Tuning a minibinder against a bacterial VapC toxin

The target, a VapC family toxin from a type II toxin-antitoxin system: MKEYLLDTHTFLWSVSEPSKLSEKASEIIRDVSNVLYLSSASVWEIVIKHSLNRLEKTRHIEDIREFINDCIVQLQVTPLAITVADVLELSKLPYIHKDPFDRILVAQARVHDLTIITKDSSISRYKVRMVW

The starting design, a 68-residue minibinder: RFKFNFRFAFEIFKRRIEALRASGDPEEARRYAREMLPVFRRIMERQDFDEEDRETYREFLKFTEDIL

Co-folded model of the target and the binder:
Amino acid sequence: MKEYLLDTHTFLWSVSEPSKLSEKASEIIRDVSNVLYLSSASVWEIVIKHSLNRLEKTRHIEDIREFINDCIVQLQVTPLAITVADVLELSKLPYIHKDPFDRILVAQARVHDLTIITKDSSISRYKVRMVW
Amino acid sequence: RFKFNFRFAFEIFKRRIEALRASGDPEEARRYAREMLPVFRRIMERQDFDEEDRETYREFLKFTEDIL
């Protein structure tokens, strides 16, 4: 059993376009013995971008709450709340890029000893485990 | 347009049911199937699916009948 943190794109691709997952990411997600976390930061990112019509593929969704809950149930992901300890970990991260959602995911992965499933090469620049 | 991938979701569902059965927890397998049934039904009602996806949904319904 291993524990993984999905980044926002990996989460959305897993429910809609799994062909965009690497073979390794797909194997990890299909292995029901693994624990998959979804950060509140990713949910926050989806809600904000949907409200701003910046998630082009989700513009037709009328009930974003039902949509997100259905995705969580389908993948059986475990919601991961953001704690003060998670936020304080940000102080230890070098200022490499400006995406606050990516930075909090890195912080949480470090605090909780998780491997991030992400295609985003900018995350590899932090001292954190990742897989793709 | 966002489209749920039913085949991938059904594969994960089947694997989890098999794991719950192997652990000797048939009540949790039934609870999980009851939870997933309305989710998959709602998805099928709100999206245009091709014939392959509809066939997979029929397989899902048969599979859940055997569980419930």
């Amino acid at each position: 059993m291993k524990e993984y943190l999905l980044d926002t794109h990996t989460f959305l691709w897993s429910v809609s376009e799994p062909s965009k997952l690497s073979e390794k990411a797909s194997e990890i997600i299909r292995d029901v013995s693994n624990v998959l976390y979804l950060s509140s930061a990713s949910v926050w990112e989806i809600v904000i971008k949907h409200s701003l019509n910046r998630l082009e593929k989700t513009r037709h969704i009328e009930d974003i709450r039902e949509f997100i809950n259905d995705c969580i149930v389908q993948l059986q992901v475990t919601p991961l709340a953001i704690t003060v300890a998670d936020v304080l970990e940000l102080s230890k991260l070098p200022y490499i890029h400006k995406d606050p959602f990516d930075r909090i995911l890195v912080a949480q992965a470090r605090v909780h000893d998780l491997t991030i499933i992400t295609k985003d090469s900018s995350i590899s620049r932090y001292k954190v485990r990742m897989v793709w | 347009r966002f489209k749920f991938n039913f085949r991938f979701a059904f594969e994960i569902f089947k694997r989890r049911i098999e794991a719950l059965r192997a652990s000797g927890d048939p009540e949790e397998a039934r609870r999980y199937a009851r939870e997933m049934l309305p989710v998959f039904r709602r998805i099928m009602e709100r999206q245009d699916f091709d014939e392959e996806d509809r066939e997979t949904y029929r397989e899902f319904l048969k599979f859940t009948e055997d569980i419930l």

The site on the target is largely helical. It offers nonpolar side chains (V15, P18, I29, F67, V73), the acidic pair E66 and D70, the basic R30 and the polar Q74, with loops contributing V32, K57, H60 and Q76. The binder meets it with an N-terminal loop, two helices and the loop that follows them. All structures and outcomes here are computed, and none is measured in an assay. Each round makes its swaps on the template, meaning the best design so far, and is compared with it.

1. R16L+R46I is predicted to diminish binding sharply. In the starting design, binder R16 on helix 1 lies against target V32 and Q76, and binder R46, just past helix 2, forms a salt bridge with target E66. The variant cannot be placed on the target with confidence. Isoleucine cannot make that bridge, and leucine cannot hydrogen bond to a polar neighbor, but either swap or both could be responsible.

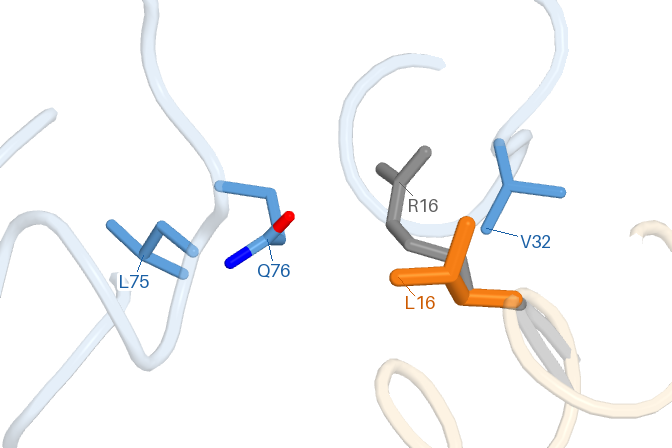
R16L near target V32, L75 and Q76, with the variant laid onto the earlier pose; close-ups show the old side chain in gray, the new one in orange and target residues in blue. Each close-up shows one of several predicted models, with close polar atoms joined by dashes; the description keeps to bonds found in a majority of the models.

2. For F2W+R42K, the prediction is diminished binding. In the binder's N-terminal loop, W2 keeps most of the phenylalanine's neighbors and reaches target L12 and H60, but leaves target F67, while binder F4 loses target V15. On helix 2, K42 keeps the salt bridges to target E66 and D70 without arginine's close packing against E66. The larger ring may disturb the loop's fit, though the lysine could also contribute.

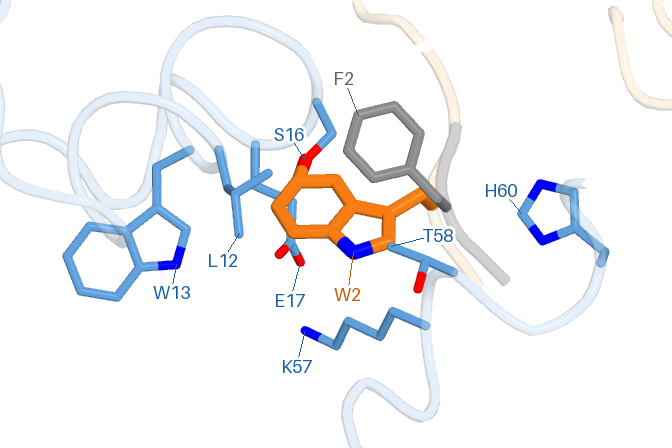
F2W among target L12, S16, K57, T58 and H60.

3. F8H+R42V is also predicted to diminish binding. Binder F8, on helix 1, normally nestles among target S14, P18, I29 and R30. The more polar H8 instead hydrogen bonds to target Q74, and V42, short and uncharged, loses both salt bridges. The whole binder shifts, pulling its F2 away from target K57, which suggests that one or both original side chains help fix the pose.

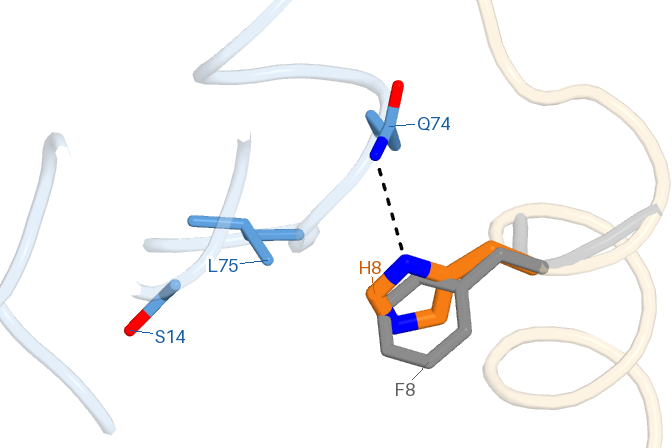
F8H with target S14, Q74 and L75, the old binder laid onto the new pose.

4. Binding is expected to diminish with F8Y+R42Y. Binder Y8 still touches target R30, but trades its other neighbors for Q74 and L75, and binder Y42 finds no lasting partner. The pose shifts again. Tyrosine's hydroxyl may fit poorly where phenylalanine sat, although the missing charge at binder position 42 is an equally plausible cause.

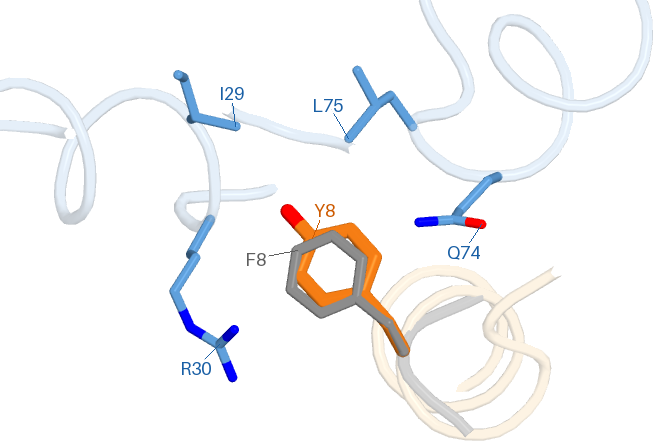
F8Y with target I29, R30, Q74 and L75, the old binder laid onto the new pose.

5. R15K+R42T diminishes predicted binding. Binder R15, on helix 1, rests against target R30 and hydrogen bonds to its backbone, whereas K15 only grazes target R30 and V32. Lysine keeps the charge but has less reach and fewer hydrogen bond donors. Binder T42 also gives up the bridges to the target's acidic pair, so two polar links go at once.

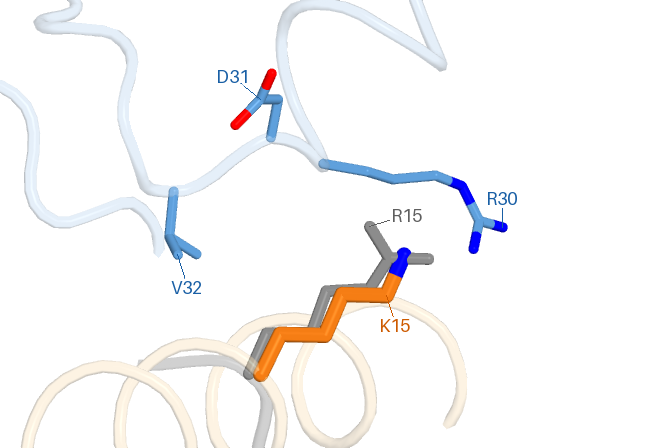
R15K beside target R30, D31 and V32.

6. Y32F+E35Q is predicted to boost binding, and the variant becomes the template. Both swaps lie on binder helix 2 and keep their partners, F32 against target Q76 and Q35 against target V73. Binder F2 also gains a backbone hydrogen bond to target H60. The local contacts do not explain the gain. Possibly, shedding a hydroxyl and a charge makes this face easier to bury, or reduces repulsion from nearby target D70.

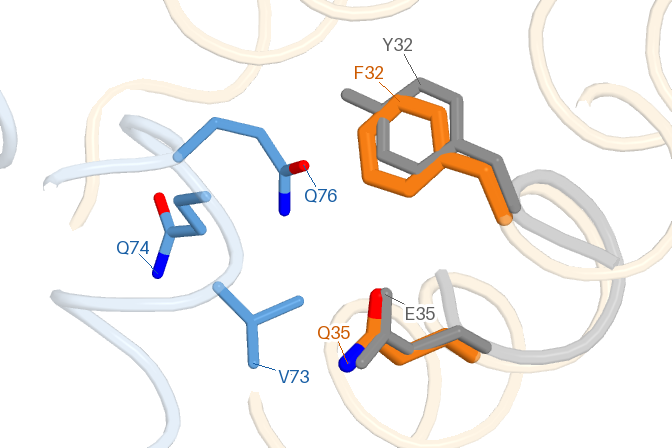
Y32F+E35Q facing target V73, Q74 and Q76.

7. With E11L+V39Q, predicted binding is diminished. Binder E11 on helix 1 has no consistent contact in this template, and L11 adds one with target R30. On helix 2, however, V39 sits against target D70, V73 and Q74, while Q39 retains only V73, and binder Q35 and M36 each lose a contact. Despite some new packing by binder F4 and I43, a flexible polar side chain may fill this spot less well than valine.

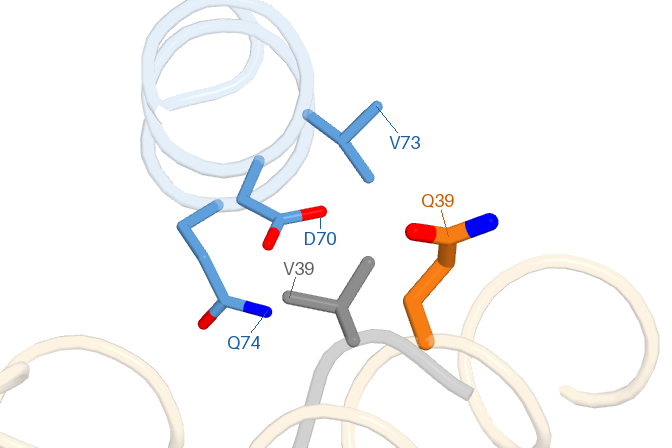
V39Q opposite target D70, V73 and Q74.

8. R42E+R46N is predicted to diminish binding severely. Binder E42 puts a negative charge beside target E66 and D70, where arginine made salt bridges, and binder N46 loses the other bridge to E66. Replacing attraction with repulsion is a likely reason for so large a drop, though the share of each swap is unknown.

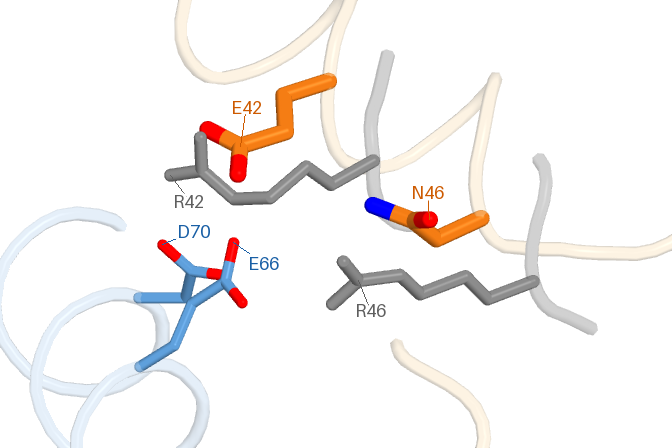
R42E+R46N across from target E66 and D70.

9. A predicted boost in binding follows P38G+V39I, and both swaps are carried forward. Binder position 38 makes no lasting target contact as proline or glycine, while I39 lies against target D70 and V73 but no longer Q74. On binder helix 1, R15 now reaches target V32, and R16 hydrogen bonds to that residue's backbone while leaving target Q76. Isoleucine may supply useful nonpolar bulk, or removing proline may let helix 2 settle differently.

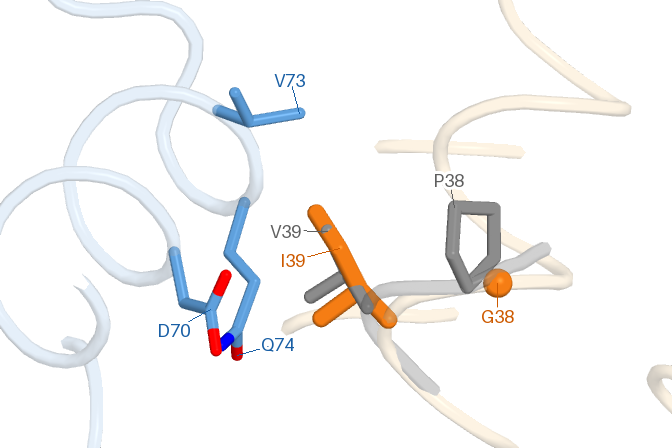
P38G+V39I near target D70, V73 and Q74.

10. F8D+R15E is expected to diminish binding drastically. In the template, binder F8 is surrounded by target S14, P18, L21, I29 and R30, and binder R15 holds the backbone of target R30. The variant has no reliable placement. Aspartate is a poor match for a largely nonpolar pocket, and glutamate cannot donate arginine's hydrogen bond, so any attraction to target R30 is apparently too little to compensate.

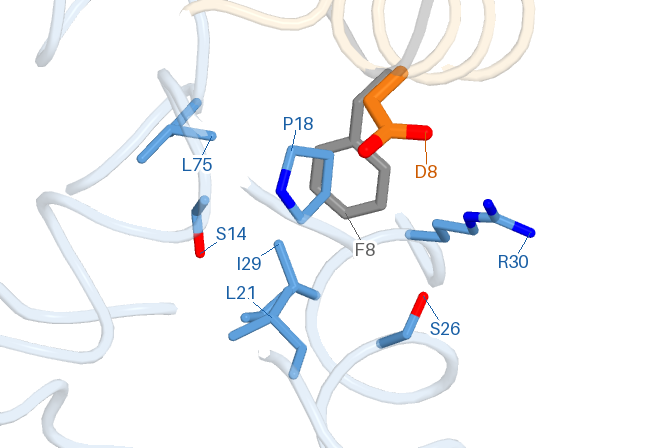
F8D among target S14, P18, L21, I29 and R30, with the variant laid onto the earlier pose.

11. R1G+R16H leaves predicted binding essentially unchanged, and the template stays. Binder R1 only brushes target K57 and H60, so glycine has little to lose. Binder H16 gives up the hydrogen bond to target V32 but still lies against that residue and picks up Q76, perhaps an even trade. Binder F2 also loses its hydrogen bond to target H60, without evident cost.

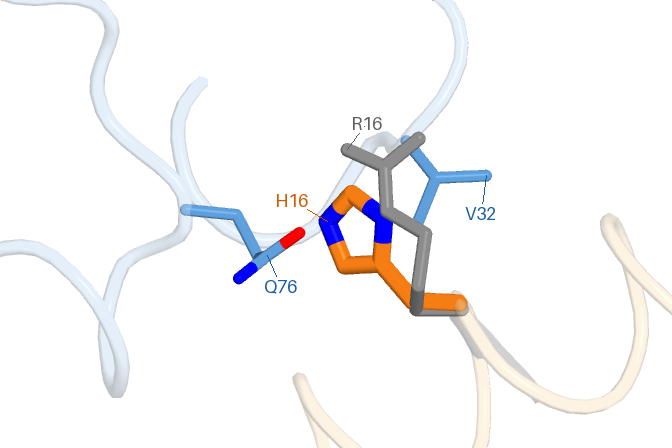
R16H next to target V32 and Q76.

12. Predicted binding diminishes steeply with F8H+R15I. Binder H8 hydrogen bonds to the backbone of target S14 and touches P18, but abandons L21, I29 and R30. Binder I15 still meets target R30, though it cannot hydrogen bond to its backbone. The binder's F2 and F4 both lose target V15 as well. One new polar bond seems a poor substitute for a filled pocket and the arginine's grip.

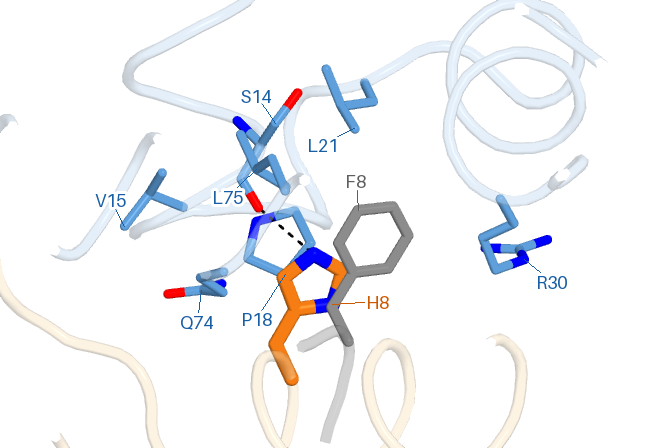
F8H with target S14, P18, L21 and R30.

13. A9S+A19I makes no appreciable difference to predicted binding and is not kept. On binder helix 1, S9 adds a hydrogen bond to target Q74, which alanine already touched, and I19 makes fuller contact with target V32. Binder R16 meanwhile loses its hold on V32. The gains and losses may cancel, a reminder that an added hydrogen bond need not improve a design.

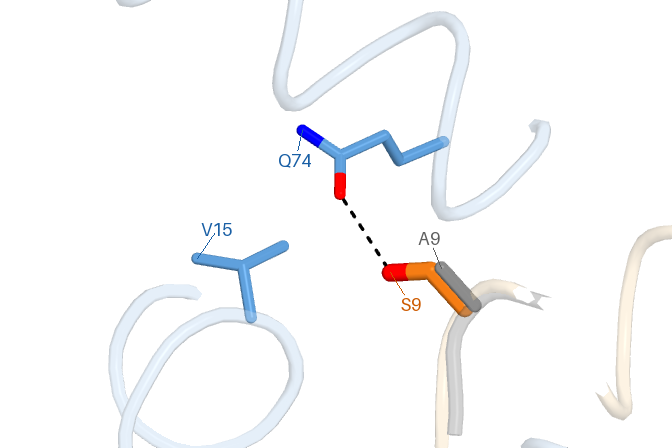
A9S beside target V15 and Q74.

14. Predicted binding holds steady with R1Q+S23A, so the template stands. Binder Q1 settles against target H60, which arginine only skimmed, while binder F2 loses its hydrogen bond there. Position 23 on binder helix 1 has no persistent target contact before or after. Both positions appear peripheral.

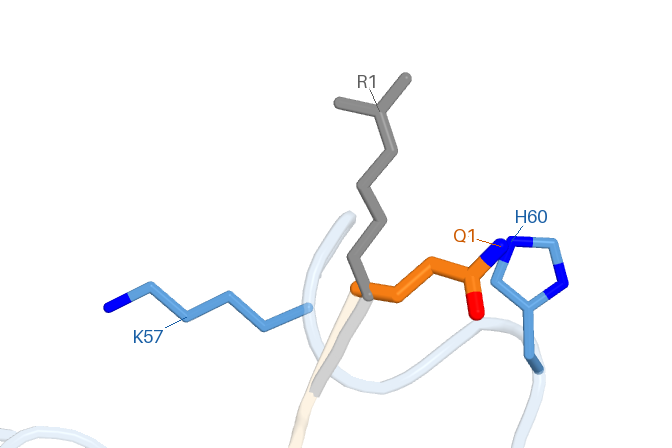
R1Q near target K57 and H60.

15. F4A+F8H is predicted to diminish binding greatly. Binder F4, in the N-terminal loop, normally lies among target V15, F67, C71 and Q74, and binder F8 fills the neighboring pocket. With one ring removed and the other made smaller and more polar, no dependable pose emerges. The two phenylalanines probably provide much of the buried nonpolar surface, though this round cannot separate their roles.

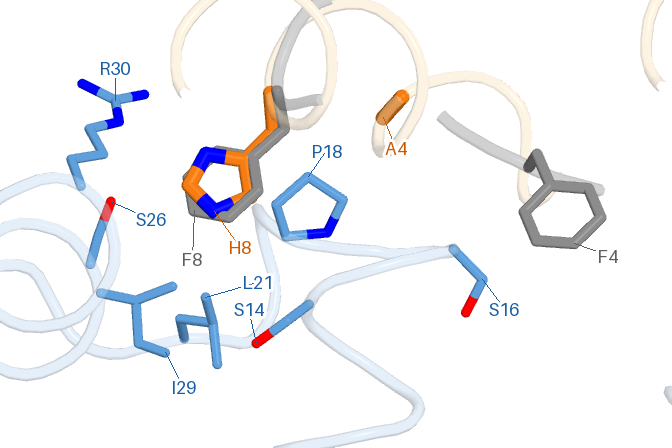
F8H from F4A+F8H near target S14, P18, L21, I29 and R30, with the variant laid onto the earlier pose.

16. F2L+N5D diminishes binding in the prediction. The loop's backbone hydrogen bonds survive, from binder position 2 to target K57 and H60 and from position 5 to target V15. Side-chain packing thins, however: of the phenylalanine's neighbors on the target, L2 keeps only F67, and D5 keeps P18 but loses S16. Backbone pairing seems to need support from well-fitted side chains, and the new negative charge may also be unwelcome.

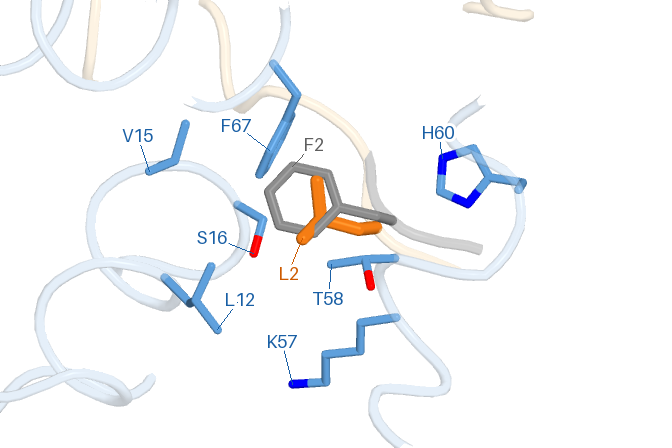
F2L among target V15, S16, K57, T58, H60 and F67.

17. R16H+I43S is predicted to boost binding and gives a new template. Binder H16 again exchanges the hydrogen bond to target V32 for contact with both V32 and Q76. On helix 2, I43 scarcely reaches target Q74, and S43 has no regular contact. Elsewhere, binder F4 gains target D70, F32 gains target V73 and I39 regains target Q74, while binder R15 and M36 each lose a neighbor. Because R16H brought no gain alongside R1G, the small serine may be what lets helix 2 reseat, but I43S is never tested alone.

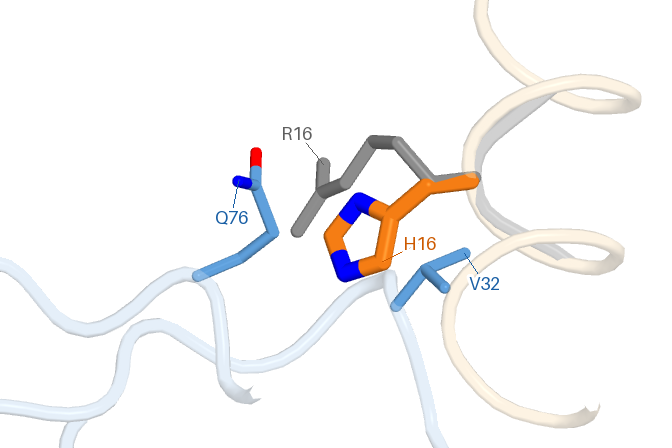
R16H against target V32 and Q76.

18. With R1H+F10Y, predicted binding stays about level, and neither swap is kept. Binder H1 leans on target H60, and binder F2 once more loses its hydrogen bond to that residue. Position 10 on binder helix 1 makes no sustained target contact with either ring, which may explain why the hydroxyl is tolerated.

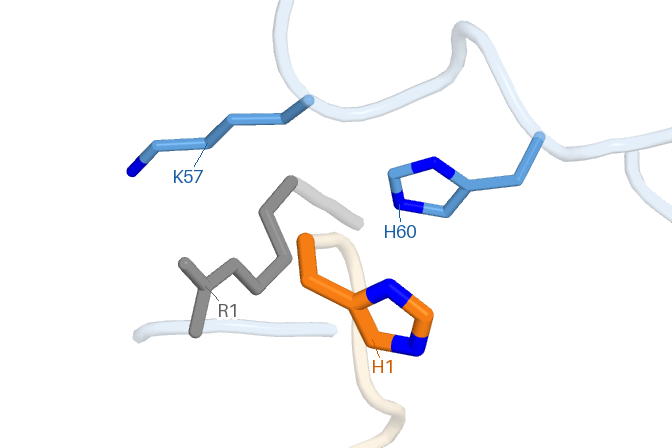
R1H beside target K57 and H60.

The best design overall comes from round 17 and carries R16H+Y32F+E35Q+P38G+V39I+I43S. It is predicted to bind far better than the starting design, with a confidently modelled interface.

The final sequence: RFKFNFRFAFEIFKRHIEALRASGDPEEARRFARQMLGIFRRSMERQDFDEEDRETYREFLKFTEDIL

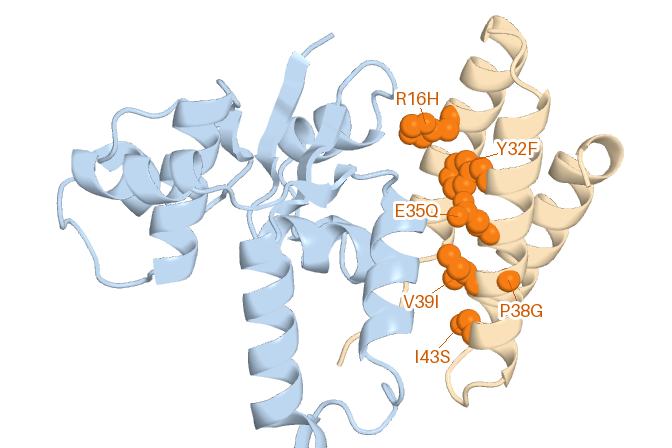
The final complex, with the target in pale blue, the binder in pale orange and side chains that differ from the start as orange spheres.

What the predictions favor for this target is a set of aromatic anchors flanked by arginines, with the caution that every swap was tried as part of a pair. Binder F8 fills the pocket formed by target S14, P18, L21, I29 and R30, and binder F4 covers target V15, F67 and C71. Phenylalanine is also preferred at binder position 2, near target F67, while binder N5 pairs with the backbone of target V15. On the flanks, the predictions favor binder R15 for the backbone of target R30, and binder R42 for the acidic E66 and D70. Binder R46 is worth retaining too, as both variants lacking it fare much worse, although it is not among the final contacts.

Around target V73, Q74 and Q76, the favored binder surface is uncharged and mostly nonpolar: F32, Q35, M36 and I39, with H16 nearby and small residues at 38 and 43. Binder position 1 accepts varied side chains, and modest swaps at 9, 10, 19 and 23 appear to be tolerated. The predictions argue against polar or charged replacements for the binder's F8, shrinking F4, resizing F2, shortening R15, putting glutamine at 39 and, especially, facing target E66 and D70 with an acid.